Side-chain changes in a minibinder against a MarR family regulator

The target was a MarR family winged helix-turn-helix transcriptional regulator from Rhizobiaceae.

Target sequence: MSTRPDPDALGFVLIDVARMLRSAFERRIATAGLGLTPGEARTLVRIATLEGSRQLEIAQQMGIEPMTLSTYLDRLQSLGFIERRADPADRRAKLIHTTPAAAEVIARIRVEQIELMRLVTDGIGEEDLSLMRARMKHLRANLSALEEGGGAPSLASQAIR

Starting minibinder sequence: GKLNFSSDGSTPEEKKKAVEEIIERIREYRKQGMDEKTIVKQLAEDLKGSDKEFLREVFDEVIEKAAKLRDRFILYVVYMLMFKLN

Folding the sequences together gives this model.
Amino acid sequence: MSTRPDPDALGFVLIDVARMLRSAFERRIATAGLGLTPGEARTLVRIATLEGSRQLEIAQQMGIEPMTLSTYLDRLQSLGFIERRADPADRRAKLIHTTPAAAEVIARIRVEQIELMRLVTDGIGEEDLSLMRARMKHLRANLSALEEGGGAPSLASQAIR
Amino acid sequence: GKLNFSSDGSTPEEKKKAVEEIIERIREYRKQGMDEKTIVKQLAEDLKGSDKEFLREVFDEVIEKAAKLRDRFILYVVYMLMFKLN
């Protein structure tokens, strides 16, 4: 037994931070009085970053099952916050757009996200935050390159030896 | 009054001035009793015709500054502006 996995190995820390950030965001949304569940709020903001994307692409980017996304989309559409449009290039595909009615609720969600990130990054200087963002974007690009072969890598199995 | 930010090589000084002007206008309109929606409508008109790429940079910096100041009102107004001017 010459080594134990380091609990602070980068892979474990990344997974922990992501899980904890999501939980903190969900708690803020649950108490913000926006008329949306945390899952619906996350979905709506993600759609706003992916305007006009196919439904399957959105599910892939969010890392959720297509049926789970479909349930969120049904609710958001019933509230008037999104539309599904037929893709002119492929009538079997749907393109997802936000509506003008969603502008206020999206702005409220973004305020909660920004305030949460300010709290989370408290004590870290601007230069370090900028560098951290650049490095995290680099990791995301490398992970995206691994996924181009049709499968997502599993981050849960990463261990540093 | 109109704010026409036409930037030919957005200098740090020009961006800093634009950031401060937008924040000051939001605060002034709020002092006049305008609500968030009215301020968004008025500022969208004030900024009509401005360079879109420069405005995006300016709005990003307003958001950063408002976040540091914990000013939820400014954050909301600017996100609504970004949506309206898109």
């Amino acid at each position: 037994m010459s080594t134990r996995p380091d609990p602070d190995a980068l892979g474990f820390v990344l997974i922990d931070v992501a899980r904890m950030l999501r939980s903190a965001f969900e708690r803020r949304i649950a108490t913000a009085g926006l008329g949306l569940t945390p899952g619906e709020a996350r979905t709506l903001v993600r759609i706003a970053t992916l305007e006009g994307s196919r439904q399957l692409e959105i599910a892939q980017q969010m890392g959720i099952e297509p049926m789970t996304l479909s349930t969120y989309l049904d609710r958001l559409q019933s509230l008037g916050f999104i539309e599904r449009r037929a893709d002119p290039a492929d009538r079997r595909a749907k393109l997802i757009h936000t509506t003008p009615a969603a502008a206020e609720v999206i702005a409220r969600i973004r305020v909660e996200q920004i305030e949460l990130m300010r709290l989370v990054t408290d004590g870290i200087g601007e230069e370090d935050l900028s560098l951290m963002r650049a490095r995290m974007k680099h990791l995301r690009a490398n992970l995206s390159a691994l996924e181009e072969g049709g499968g997502a890598p599993s981050l849960a199995s990463q261990a540093i030896r | 009054g109109k704010l026409n930010f036409s930037s030919d090589g957005s200098t740090p000084e020009e961006k800093k001035k634009a950031v401060e002007e937008i924040i000051e206008r939001i605060r002034e309109y709020r002092k006049q009793g305008m609500d968030e929606k009215t301020i968004v409508k008025q500022l969208a008109e004030d900024l009509k015709g401005s360079d879109k790429e420069f405005l995006r940079e300016v709005f990003d910096e307003v958001i950063e500054k408002a976040a540091k100041l914990r000013d939820r009102f400014i954050l909301y107004v600017v996100y609504m502006l970004m949506f309206k001017l898109n």

All structures and effects on binding described here were predicted by computation, and none was measured.

The first step, K37Y/R70E/Y76E in the binder, was predicted to be strongly deleterious relative to the starting design, which remained the reference. Binder K37 had formed a salt bridge with target E104, R70 had touched target R118, and Y76 had rested against target A107 and R108. The variant could not be placed reliably on the target. Losing a charge pair and an aromatic surface may have outweighed any relief of repulsion between the two arginines, but the three effects could not be separated.

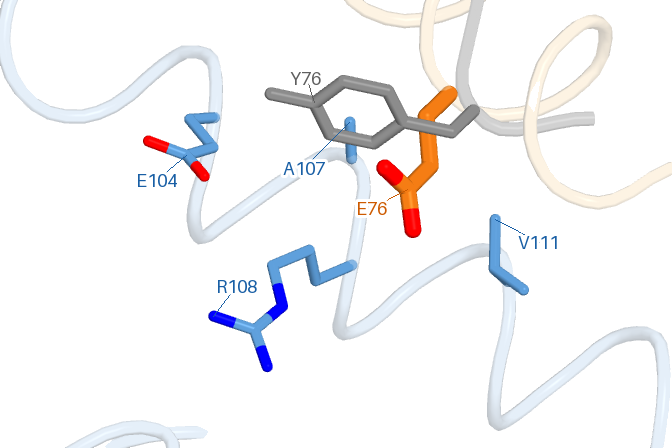
Binder Y76E near target E104, A107, R108 and V111, with the old side chain in gray, the new one in orange and target residues in blue. The close-ups each come from a single predicted structure, whose polar contacts are dashed; the description keeps to bonds found in a majority of the models.

A67M/R70D/M80Y was predicted to be deleterious and was not kept. In the reference, the backbone of binder A67 accepted a hydrogen bond from target R118, and binder M80 lay across target A103, E104 and A107. The new binding arrangement was uncertain. An acid at binder position 70 might seem a natural partner for target R118, yet neither combination containing one had helped.

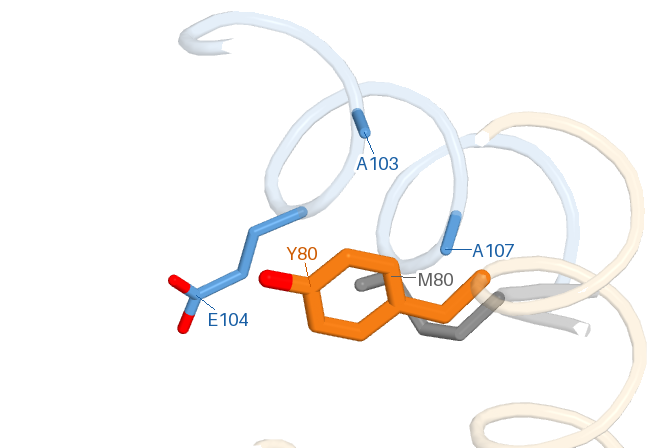
Binder M80Y with target A103, E104 and A107.

For F5Y, in a binder loop, the prediction was neutral, so the reference stood. Neither ring made a lasting contact with the target, leaving the added hydroxyl without a partner there. Binder R70 lost its close approach to target R118, with no evident benefit.

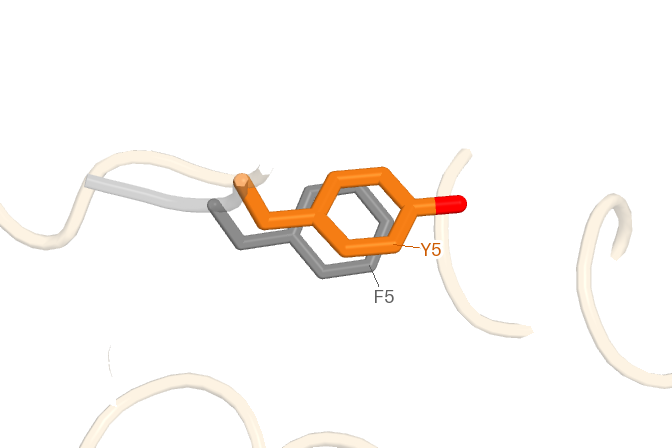
Binder F5Y, with no target residue near enough to draw.

Shortening a side chain on binder helix 4 with M80A was predicted to be deleterious, and methionine was retained. The variant had no well-defined position on the target. Alanine probably could not reach across target A103, E104 and A107 as methionine had, which suggested that this site needed some nonpolar bulk.

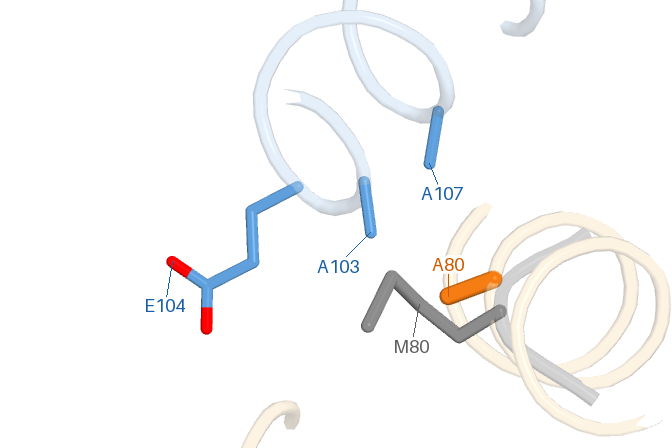
Binder M80A with target A103, E104 and A107.

A67L, on binder helix 3, was predicted to be beneficial and became the reference. In place of alanine's backbone hydrogen bond to target R118, leucine made side-chain contacts with target I114, E115 and R118. Glutamate and arginine have nonpolar stems beneath their charged tips, and together with isoleucine these likely offered leucine a surface to bury. Elsewhere, binder Y79 gained target V111 but lost its hydrogen bond to target R110, binder F83 reached target T98, and binder R72 left target V111.

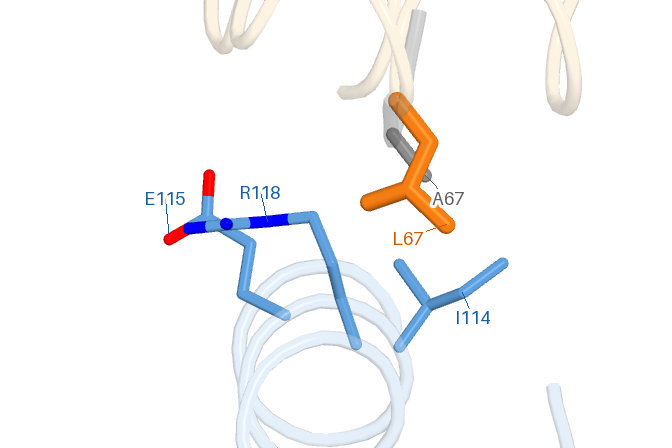
Binder A67L with target I114, E115 and R118.

The next step, D60Q, had a deleterious predicted effect and was dropped. Neither side chain engaged the target consistently. Binder Y76 gained a contact with target E104, while binder K37 fitted less closely against that residue and F83 lost target T98 and P100. These shifts suggested an indirect effect, but the contacts did not reveal its cause.

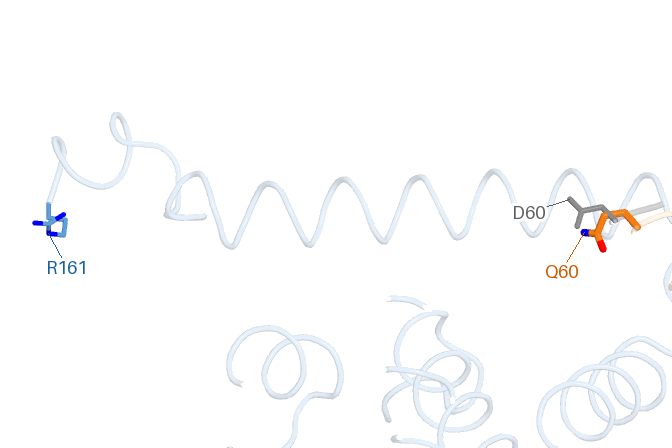
Binder D60Q with target R161.

With L75H, the prediction was strongly deleterious, and the reference was unchanged. Binder L75 had sat against target V111 and I114, and the histidine variant yielded no dependable model of the complex. These two target side chains offer no hydrogen-bonding partners, so burying a polar ring against them was probably costly.

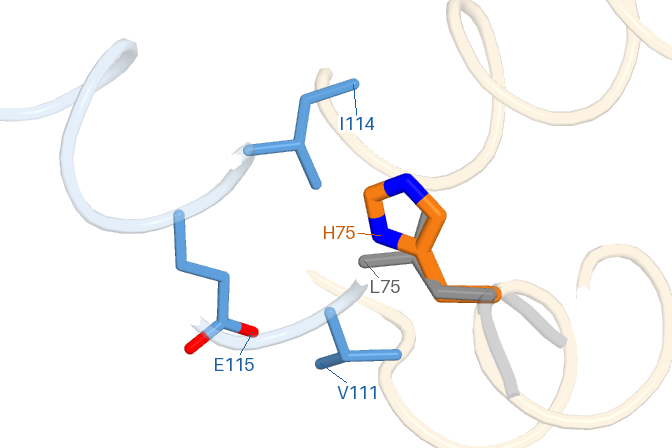
Binder L75H, laid onto the earlier design's pose, with target V111, I114 and E115.

L67I/L75F/Y76K was predicted to be strongly deleterious and was discarded. It altered the binder residues covering target I114, E115 and R118 (L67), V111 and I114 (L75), and A107 and R108 (Y76), and left the docking unresolved. Isoleucine branches close to the backbone, phenylalanine needs more room than leucine, and lysine would bring a positive charge near target R108. Any of these could have contributed.

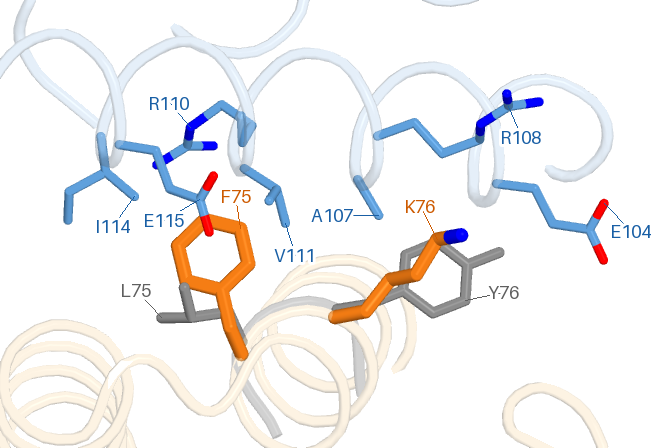
Binder Y76K and L75F, laid onto the earlier design's pose, with target E104, A107, R108, R110, V111, I114 and E115.

M80F came out neutral in the prediction and was not adopted. Phenylalanine kept methionine's contacts with target A103 and E104 but not A107, and binder F83 lost target P100. Together with M80A, this suggested that the site needed a sizeable nonpolar group but gained nothing from a ring. It also left open whether tyrosine was responsible for the earlier result with A67M/R70D/M80Y.

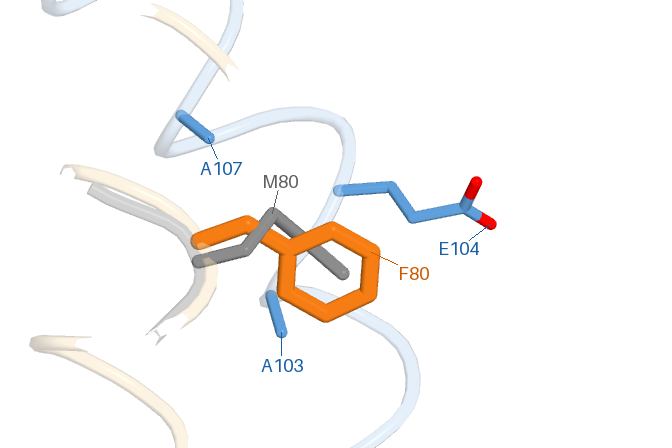
Binder M80F with target A103, E104 and A107.

On binder helix 2, E36L was predicted to be beneficial, giving a new reference. Binder E36 had paired with target R108 in the starting design but by now had no persistent partner. Leucine settled against target E104, plausibly covering its nonpolar stem while removing a negative charge from its vicinity. Binder R72 and Y76 both gained contact with target V111. The predicted gain came even though binder K37 lost its salt bridge to target E104 and Y76 lost target A107.

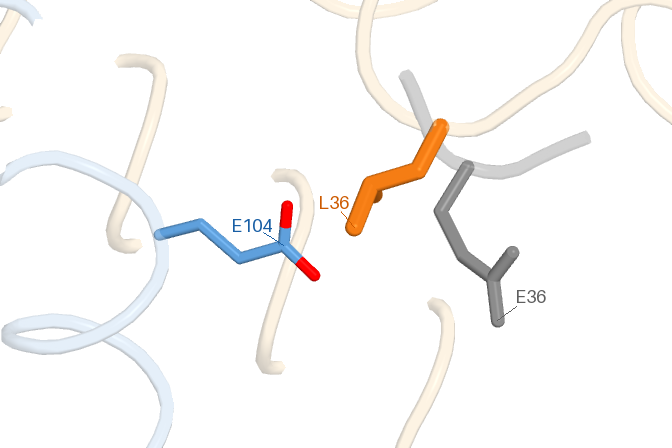
Binder E36L with target E104.

V40G was predicted to be deleterious, so valine stayed. Neither residue touched the target steadily, and the contacts offered no explanation. Glycine generally destabilizes helices and leaves space where a side chain used to be, so it may have weakened binder helix 2.

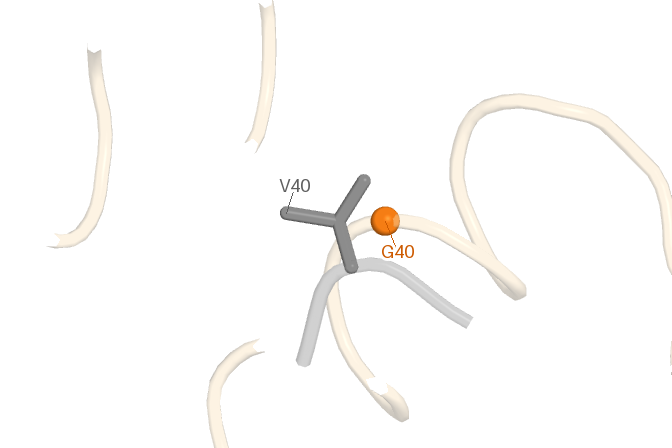
Binder V40G, with no target residue near enough to draw.

A strongly deleterious effect was predicted for L36I/R70I/Y76H, which was set aside. In the reference, binder L36 met target E104, R70 lay near target R118, and Y76 covered target R108 and V111. No trustworthy arrangement emerged for the variant. A smaller, more polar ring at binder position 76 or altered branching at 36 may have spoiled the fit, although neither was tested alone.

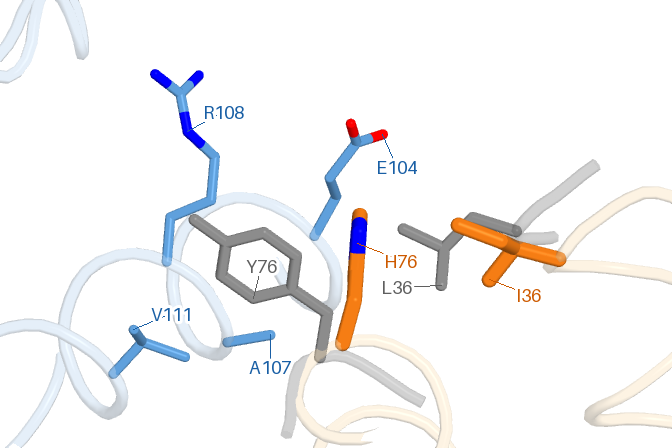
Binder Y76H and L36I with target E104, A107, R108 and V111.

S6P/Y76I/Y79F was predicted to be beneficial, and all three changes entered the reference. Binder position 6 stayed out of contact. Binder I76 kept tyrosine's contact with target R108 but gave up V111, while F79 retained target A107, R110 and V111 and added I114. Binder M80 also regained target A103. Because Y79 had already lost its hydrogen bond to target R110, its hydroxyl may have been dispensable on this largely nonpolar patch. The benefit could be assigned only to the set as a whole.

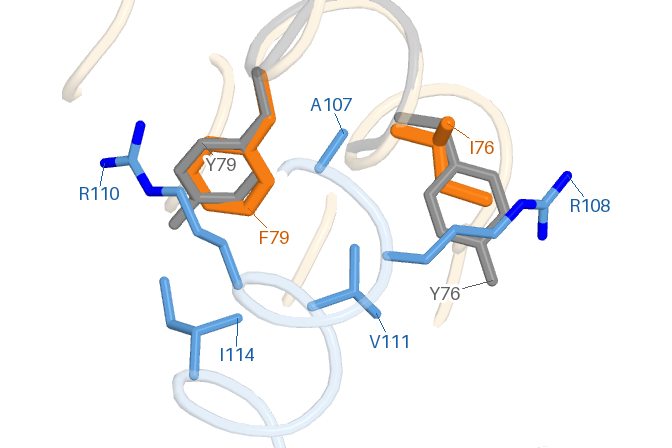
Binder Y79F and Y76I with target A107, R108, R110, V111 and I114.

The combination K37V/A66L/I76A was predicted to be strongly deleterious and went no further. Binder K37 had only grazed target E104, A66 had no regular target contact, and I76 had leaned on target R108. The variant's placement was uncertain. Trimming isoleucine to alanine could have opened a gap at the interface, though the other two changes might also have disturbed the binder's helices.

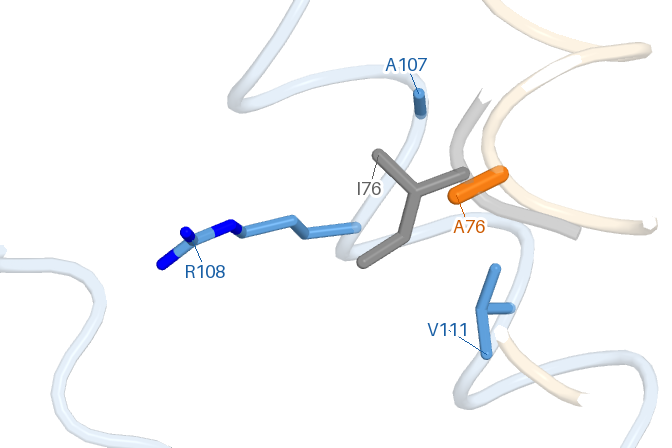
Binder I76A with target A107, R108 and V111.

E20D, on binder helix 1, was predicted to be neutral and did not displace the reference. It preserved the charge at a position where neither side chain engaged the target, consistent with the lack of effect.

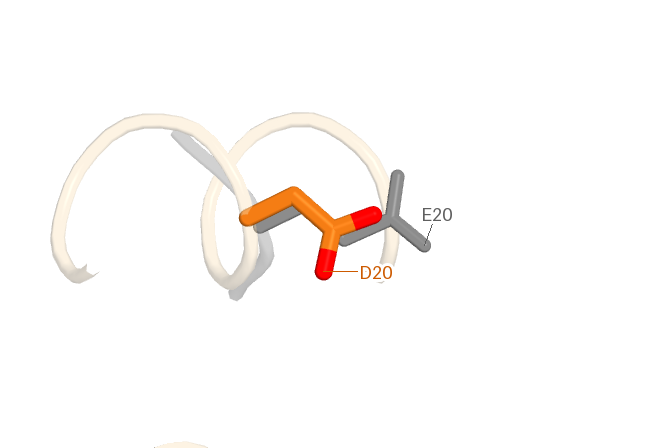
Binder E20D, with no target residue near enough to draw.

For L36T/R72L/F83A, the predicted effect was strongly deleterious, and the reference was kept. Binder T36 replaced leucine's packing with a hydrogen bond to target E104. Binder L72 still touched target V111 and no longer placed a positive charge near target R28, but it forfeited arginine's salt bridges to target E112 and E115. Binder A83 lost all of phenylalanine's contacts, with target T98, A103 and I106, and binder L67 slipped away from target E115 and R118. One new hydrogen bond and less repulsion, including that between binder E64 and target E126, apparently could not offset these combined losses.

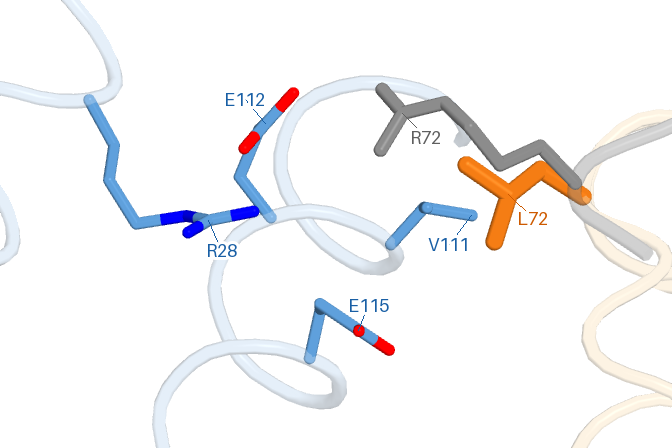
Binder R72L with target R28, V111, E112 and E115.

The best design overall carried S6P/E36L/A67L/Y76I/Y79F. It was predicted to be far better than the starting design, with a confidently modelled interface.

Final minibinder sequence: GKLNFPSDGSTPEEKKKAVEEIIERIREYRKQGMDLKTIVKQLAEDLKGSDKEFLREVFDEVIEKALKLRDRFILIVVFMLMFKLN

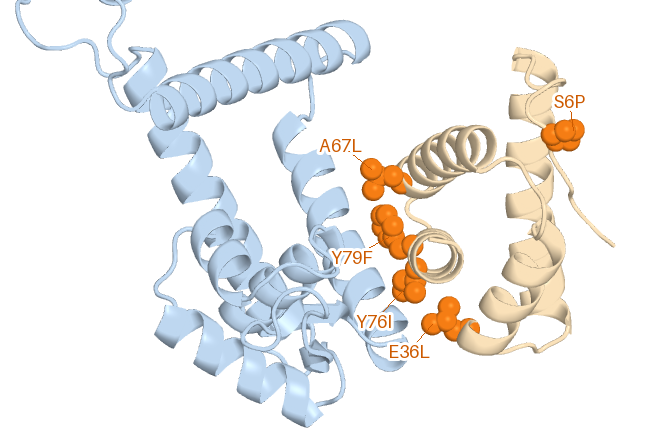
The final complex, with the target in pale blue, the binder in pale orange and side chains that differ from the start as orange spheres.

For this target, the predictions favored nonpolar coverage of the helical face running from target A103 to R118, supplied mainly by binder helix 4. The preferred binder had leucine at 75 against target V111, isoleucine at 76 against R108, and phenylalanine at 79 across A107, R110, V111 and I114. Methionine or phenylalanine served at binder position 80 over target A103 and E104, and binder F83 covered target T98, A103 and I106. Leucines at binder positions 36 and 67 extended the coverage to target E104 and to I114, E115 and R118, and each was predicted to be beneficial as a single change. Binder R72 supplied the salt bridges to target E112 and E115, although its contribution was never isolated.

The predictions argued against histidine at binder position 75, alanine at 80, and, despite their lack of steady target contacts, glycine at 40 and glutamine at 60. Charged, polar or very small residues at 76, replacements of R70, and the loss of R72 and F83 all fared poorly, but only in combinations, so those cautions were less certain. Overall, the models favored well-fitted nonpolar side chains, even beside charged target residues whose stems could be covered.